Client: My target is pyridoxamine 5'-phosphate oxidase from Selenomonadaceae: MNYEQAAAFWTEKDKNTVKMPTDELRTAIEDFIKARNTCALAVADGDFIRCTPLTYKYRAGKFVIFSEGGLKFRALKENKHIALAIYDEYKGPGSAKSLQVTGIAAVIGADDPDYAAQLDSLDINAAHMQKLHLTLILITPTTLEYLDAALRDKSYSPRQCLKTS

My starting design is an 86-residue minibinder: DDDDEEDEEDAGLTPSQREARRIMKRLVVAAAWGRSADSVPEADLRAIKDNLADSLKEELLEILQDIAAKRPAAQKLAEKVRDYLN

The two are predicted to dock like this:
Amino acid sequence: MNYEQAAAFWTEKDKNTVKMPTDELRTAIEDFIKARNTCALAVADGDFIRCTPLTYKYRAGKFVIFSEGGLKFRALKENKHIALAIYDEYKGPGSAKSLQVTGIAAVIGADDPDYAAQLDSLDINAAHMQKLHLTLILITPTTLEYLDAALRDKSYSPRQCLKTS
Amino acid sequence: DDDDEEDEEDAGLTPSQREARRIMKRLVVAAAWGRSADSVPEADLRAIKDNLADSLKEELLEILQDIAAKRPAAQKLAEKVRDYLN
Repeated sequence: MNYEQAAAFWTEKDKNTVKMPTDELRTAIEDFIKARNTCALAVADGDFIRCTPLTYKYRAGKFVIFSEGGLKFRALKENKHIALAIYDEYKGPGSAKSLQVTGIAAVIGADDPDYAAQLDSLDINAAHMQKLHLTLILITPTTLEYLDAALRDKSYSPRQCLKTS
Repeated sequence: DDDDEEDEEDAGLTPSQREARRIMKRLVVAAAWGRSADSVPEADLRAIKDNLADSLKEELLEILQDIAAKRPAAQKLAEKVRDYLN
């Protein structure tokens, strides 16, 4: 197995493919995110890895997740770098549609004095969530990798990448 | 909220009572996000009816009513929970 060659496979193919314009891609990605409600959140600290199905809301360029707790916090205590995936059920070659997000998590406990202010800045009513002691996880994307098989019909590569600054 | 490992020592609650409290929290989040009433399975409603303390059932209904007053998309979800618990 040549791991370097395998990892570079799509990068080399992508050099000769048609990219979506950035604004068009951003809109497609945001429409995809907003039409769905569940992600798989991946967190890690060394060999300790969790991949957790979670519901989210997308506001002001961030994923907003409320959590009661769980093993993901053992990793998030040590490492705020995350990945998450949103994807459709695979129904055959022409149906592939998914998003891979690389990003940074901010973890804000219900007793944090900034809790309400953070949610107010996102236009989210926090009162009941705070009363229930739900932890807020805010994810700021740094890279979004979009797969949509139907993009070939528009002469675009089915794989598109948006980097956020 | 869907991680398997949780602290089991809270207040001497049974596993079913802890699950009912988790379901209560998920219902509040679902209402706040404006999720469809169809997103609430009957098994979840049965769990809160059977295992959530009566004072918490009353609190849940108050919270859902308050959310629904400010967010019309949550009205059907709030009604579904109220009708099942009454």

How does it sit?

Consultant: All structures and binding effects here are computed, not measured. The binder's first helix lays V28, V29 and W33 against a largely hydrophobic patch including target V64, F66, I124, M129 and L132, while K25 pairs with target E68. On its third helix, I63, D66 and I67 meet target H128, and E59 pairs with target K131.

Client: Is my colleague correct that E5D+W33F+D66K binds more poorly than the starting design?

Consultant: Yes, by prediction, and no reliable pose emerges. Originally E5 touches target L71, W33 lies in the hydrophobic patch, and D66 hydrogen-bonds to target H128. Reversing the charge at 66 could disrupt that bond, but the three effects cannot be separated.

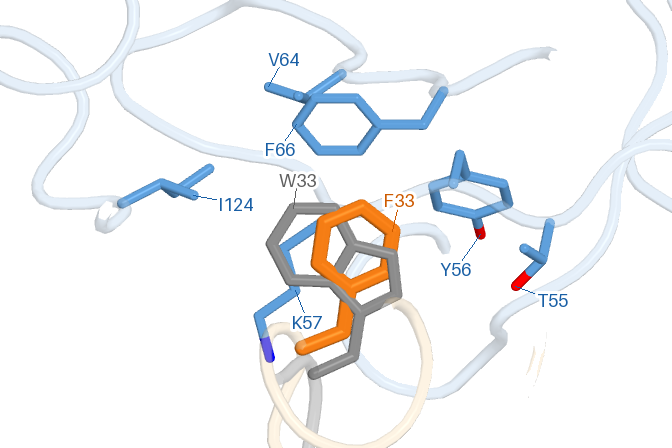
W33F, with the old side chain gray, the new one orange, and target residues including K57, V64 and F66 blue. Dashes in these pictures mark polar contacts in a single prediction; the discussion ignores those that don't recur across predictions.

Client: Does W33F alone strengthen or weaken the complex?

Consultant: It is predicted to strengthen it, and becomes the incumbent. The pose shifts: phenylalanine keeps target K57, V64 and F66, trades I124 for Y56, and adds a backbone hydrogen bond to K57. Binder R71 also reaches target D123's backbone. The smaller ring probably seats better.

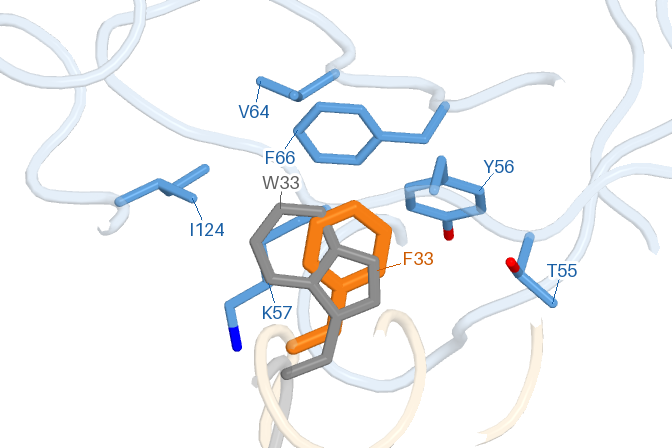
W33F beside target Y56, K57, V64, F66 and I124.

Client: Say whether I63L raises binding.

Consultant: It doesn't; predicted binding falls. Isoleucine on the third helix rests against target H128, whereas leucine yields no dependable pose. They are equal in size, so the position of the branch likely matters.

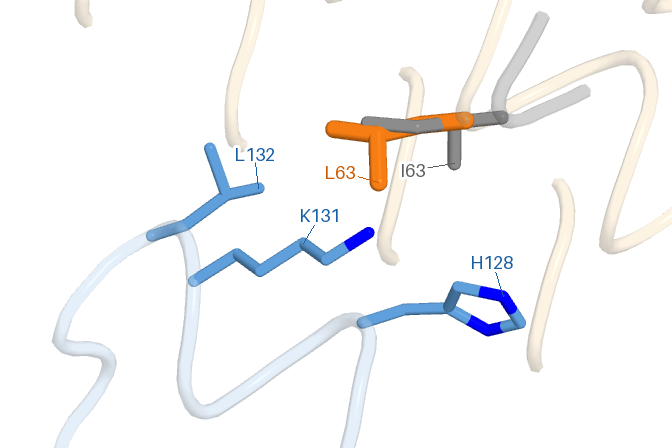
I63L beside target H128, K131 and L132.

Client: Any binding penalty from R22G+E59K+K70E+R71D?

Consultant: None is predicted, and no bonus either, so the incumbent stays. Position 22 still grazes target E68. K59 loses the salt bridge to target K131, and D71 gives up the bond to target D123 but escapes repulsion from target R59. E70 gains a hydrogen bond to target N125. Gains and losses may cancel.

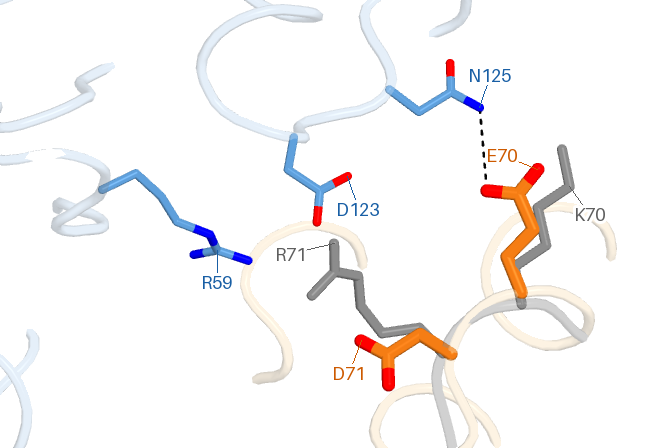
R71D+K70E near target R59, D123 and N125.

Client: My colleague thinks R22K+K25I+F33Y binds more poorly than the incumbent. Is that so?

Consultant: Yes, far more poorly in the model, with no credible pose. R22 is marginal, but isoleucine shortens and neutralizes the lysine lying against target E68 and L134, and tyrosine adds a hydroxyl at the hydrophobic patch. Either could hurt.

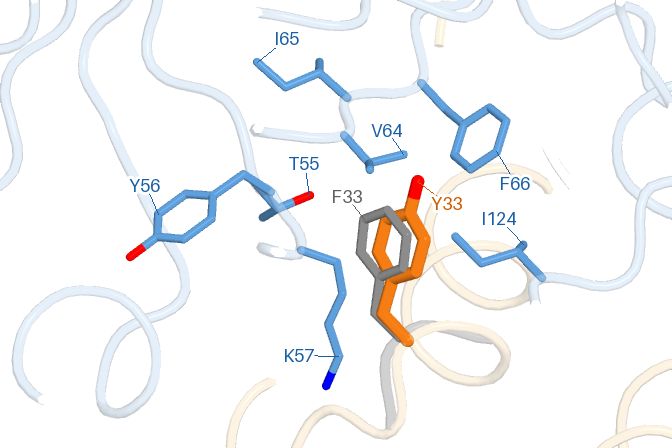
F33Y, overlaid on the earlier pose, near target K57, V64 and F66.

Client: Does F33Y by itself strengthen or weaken the complex?

Consultant: It weakens it in the prediction. Phenylalanine nestles against target Y56, K57, V64 and F66, while tyrosine finds no settled pose. Its hydroxyl may lack room or a hydrogen-bonding partner.

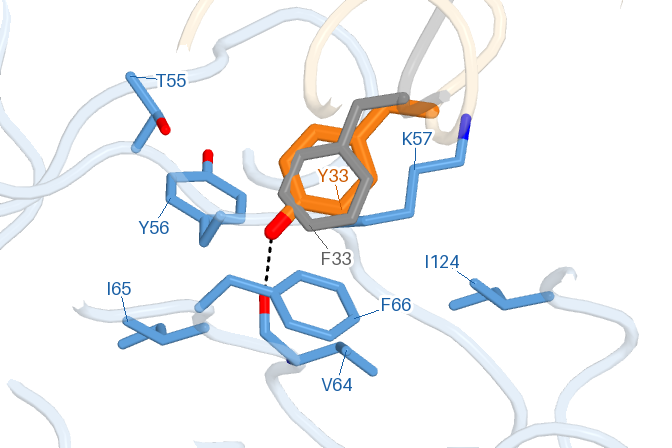
F33Y beside target Y56, K57, V64 and F66.

Client: Say whether R22K+R26M+E59V+I63T raises binding.

Consultant: It doesn't; modeled binding drops. M26 and V59 forfeit salt bridges to target E68 and K131, which new bridges from binder D3 and K25 apparently cannot offset. K22 remains marginal, and T63 preserves the contact with target H128.

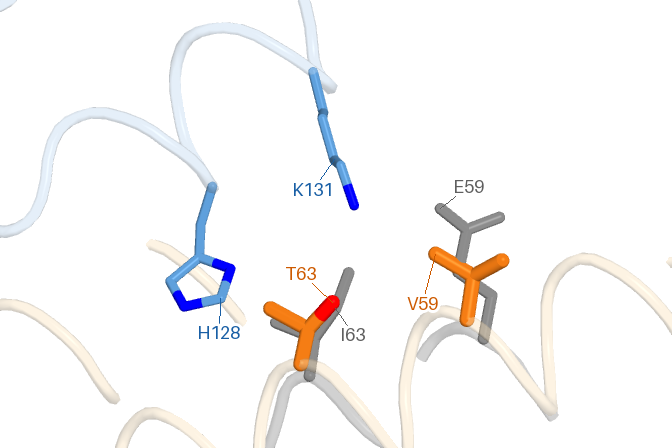
I63T+E59V beside target H128 and K131.

Client: Any penalty from I63L+K70F+R71I?

Consultant: Yes, a large predicted one, without a trustworthy pose. Leucine at 63 is already unfavorable alone. The other substitutions put hydrophobic groups near polar target N125 and D123, which may add to the cost.

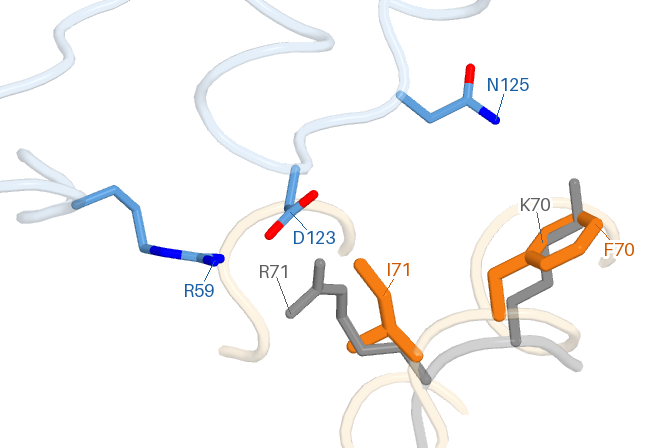
R71I+K70F near target R59, D123 and N125.

Client: Does E6D+R22H+I63T+R71K bind more poorly, as my colleague suspects?

Consultant: No, it is predicted to bind more strongly and becomes the incumbent. Where R22 only brushes target E68, H22 packs against it and hydrogen-bonds, and binder K25 regains its salt bridge there. T63 retains target H128, K71 loses the bond to target D123, and position 6 stays uninvolved. The tighter grip on E68 is a plausible cause, though not isolated.

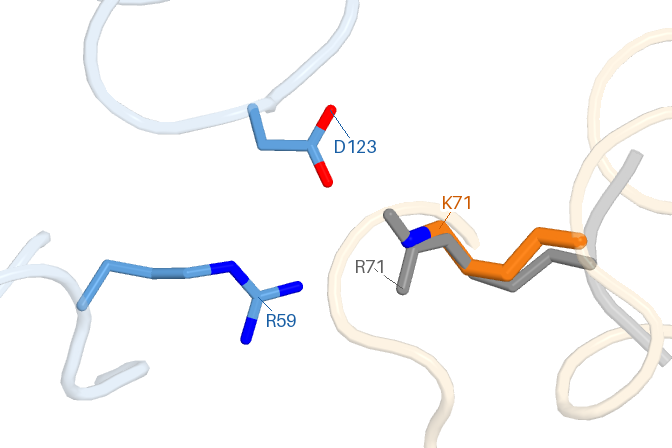
R71K near target R59 and D123.

Client: Does D2L+H22Y+K25W+T63L strengthen or weaken the complex?

Consultant: It weakens it greatly by prediction, leaving no convincing pose. Leucine cannot reproduce D2's bonds to target S67 and K72, bulky rings replace both partners of target E68, and leucine again faces target H128. Any of these could contribute.

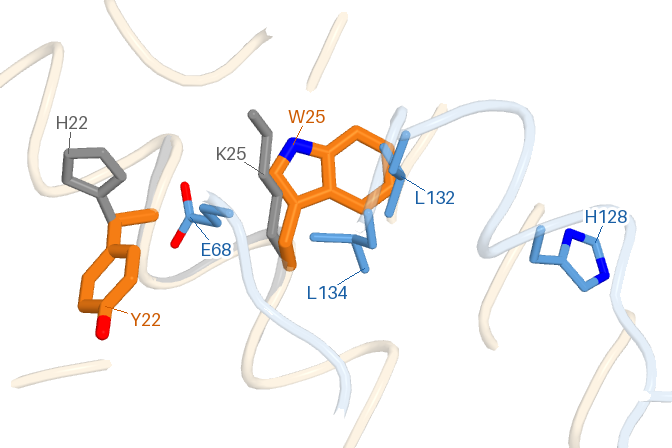
K25W+H22Y, overlaid on the earlier pose, near target E68, L132 and L134.

Client: Say whether V28L+R35L+E59Q raises binding.

Consultant: It doesn't; computed binding falls sharply and the pose becomes uncertain. Leucine might crowd the spot where V28 meets target M129 and L132. The others remove R35's ability to bond to target Y56's backbone and E59's charge pairing with target K131. The cause is unresolved.

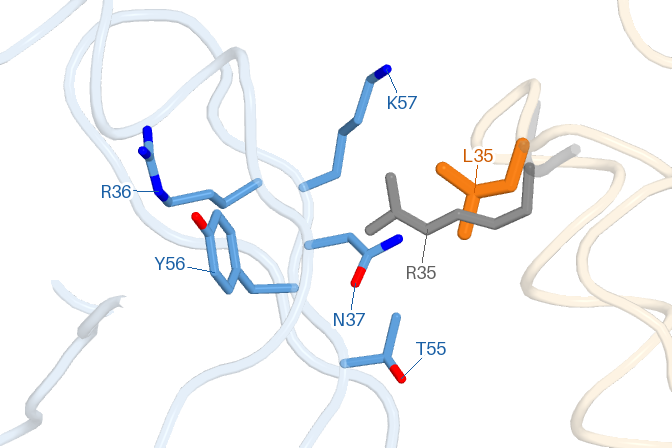
R35L near target N37, Y56 and K57.

Client: Any penalty from D2A+V29M+K70L?

Consultant: Yes, a heavy one is predicted, with no firm pose. Alanine lacks the carboxylate that engages target S67 and K72, and methionine may be too long where V29 meets target F66. K70 only skims target N125, making it a less likely culprit.

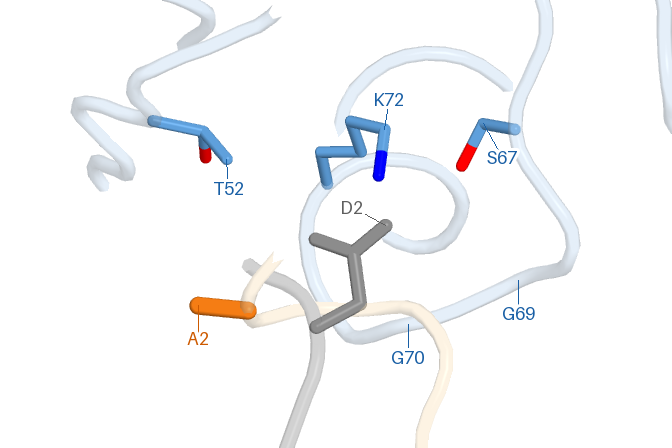
D2A near target S67 and K72.

Client: My colleague expects D4E+E5K+R35L to bind more poorly. Is that true?

Consultant: No, predicted binding improves, making this the incumbent. Loop residue L35 keeps target N37 and loses the bond to target Y56, but no longer places a positive charge beside target K57, which may help. Positions 4 and 5, previously detached, now approach target E68 unfavorably and graze target G70, respectively. R35L is evidently tolerable, shifting suspicion for the earlier loss toward V28L or E59Q.

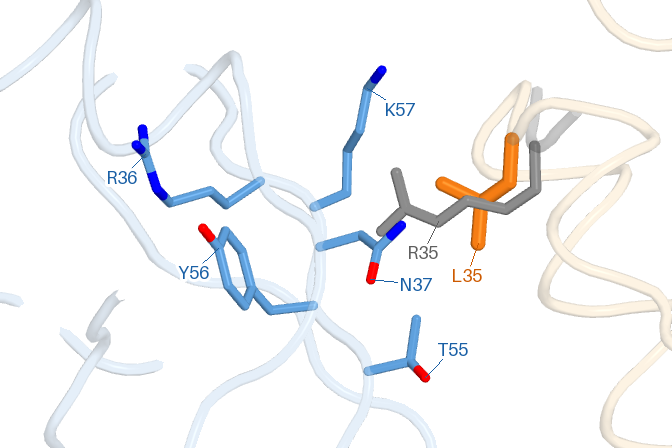
R35L beside target N37, Y56 and K57.

Client: Does I48V+A53L+E59M strengthen or weaken the complex?

Consultant: It strengthens it in the model and takes over as incumbent. E59 now scarcely reaches target K131, whereas methionine packs against it, probably along the lysine's hydrocarbon stem. Binder T63 also bonds to K131 and K25 to target L132's backbone, though D66's packing on target H128 fades. Positions 48 and 53 make no lasting contact but could contribute indirectly.

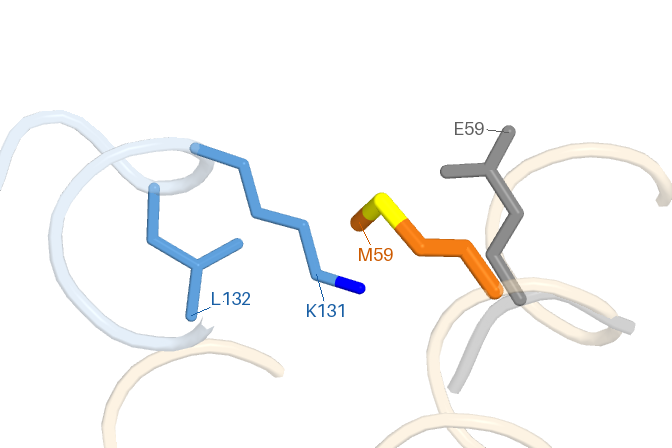
E59M beside target K131 and L132.

Client: Say whether E9D+A32G+D66N+K71E raises binding.

Consultant: It doesn't; predicted binding drops steeply, with no reliable pose. Glycine removes A32's methyl from target M129 and may loosen the helix. K71 now pairs with target D123, which glutamate would repel. E9 and D66 make only glancing contacts, so seem less important.

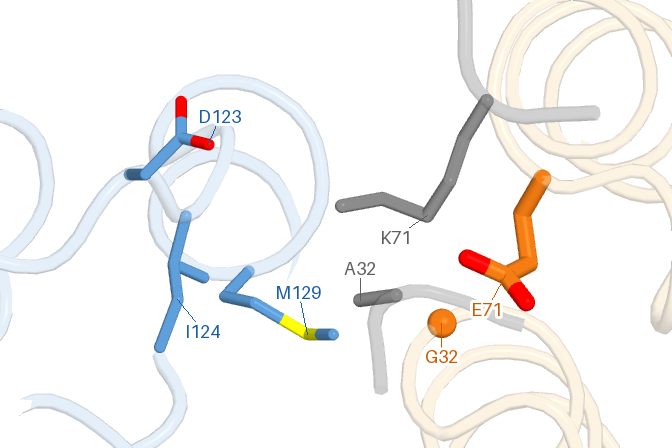
A32G+K71E near target D123, I124 and M129.

Client: Any penalty from D1K?

Consultant: Yes, a predicted penalty. The terminal aspartate just brushes target T52, P53 and L54, and lysine makes no stable contact. Such light contacts don't explain the loss well.

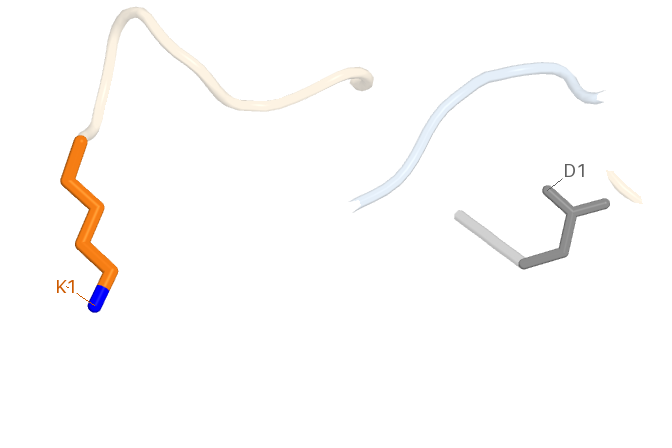
D1K, with the old binder overlaid on the new pose and no target residue close enough to draw.

Client: Is my colleague correct that D3L+F33W+L35N binds more poorly?

Consultant: Yes, much more poorly by prediction. L3 loses the salt bridge to target R50, and N35 hardly reaches target N37. Tryptophan loses target T55, Y56 and the backbone bond to K57, consistent with the earlier preference for phenylalanine. Binder K25's salt bridge and some V28 and V29 packing also disappear.

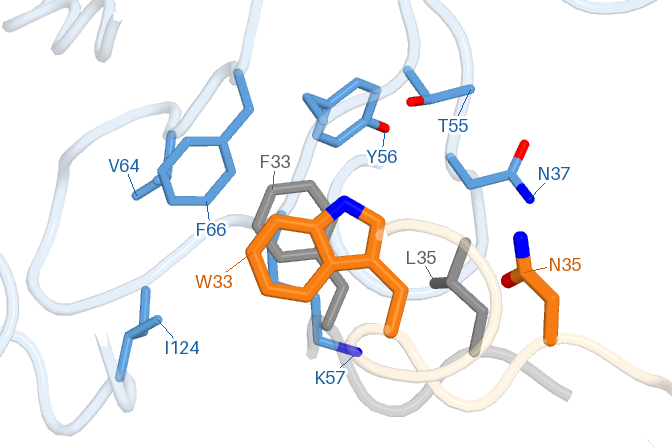
F33W+L35N near target N37, Y56, K57 and F66.

Client: Which design is best overall?

Consultant: It carries W33F, E6D+R22H+I63T+R71K, D4E+E5K+R35L and I48V+A53L+E59M, and is predicted to bind far better than the start, with a confidently modeled interface: DDDEKDDEEDAGLTPSQREARHIMKRLVVAAAFGLSADSVPEADLRAVKDNLLDSLKEMLLETLQDIAAKKPAAQKLAEKVRDYLN

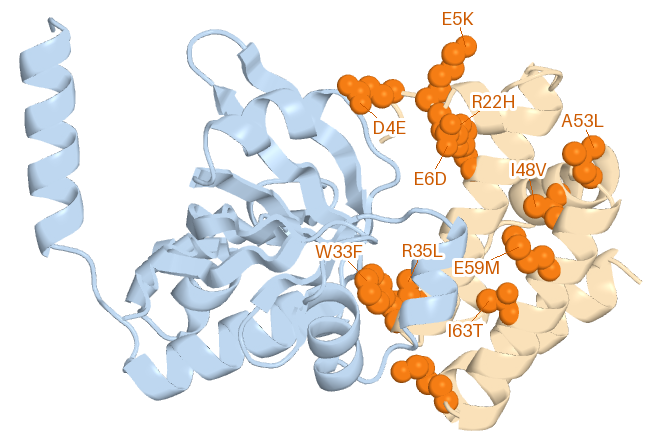
The whole final complex, with the target pale blue, the binder pale orange, and side chains that differ from the start as orange spheres.

Client: What does this target want from a binder?

Consultant: The predictions favor phenylalanine at binder position 33, against target Y56, K57, V64 and F66, flanked by compact hydrophobic V28, V29 and A32. They favor H22 and K25 around target E68, uncharged L35 at target N37, and M59, T63 and I67 along target H128 and K131. At the edges, they favor an acidic N-terminus, with D3 facing target R50, and K71 facing target D123.

Single substitutions argue against tyrosine or tryptophan at 33, leucine at 63 and lysine at 1. The other preferences are more tentative because they come from combined changes, as is the case against enlarging 28 or 29, putting glycine at 32, or removing K25's charge.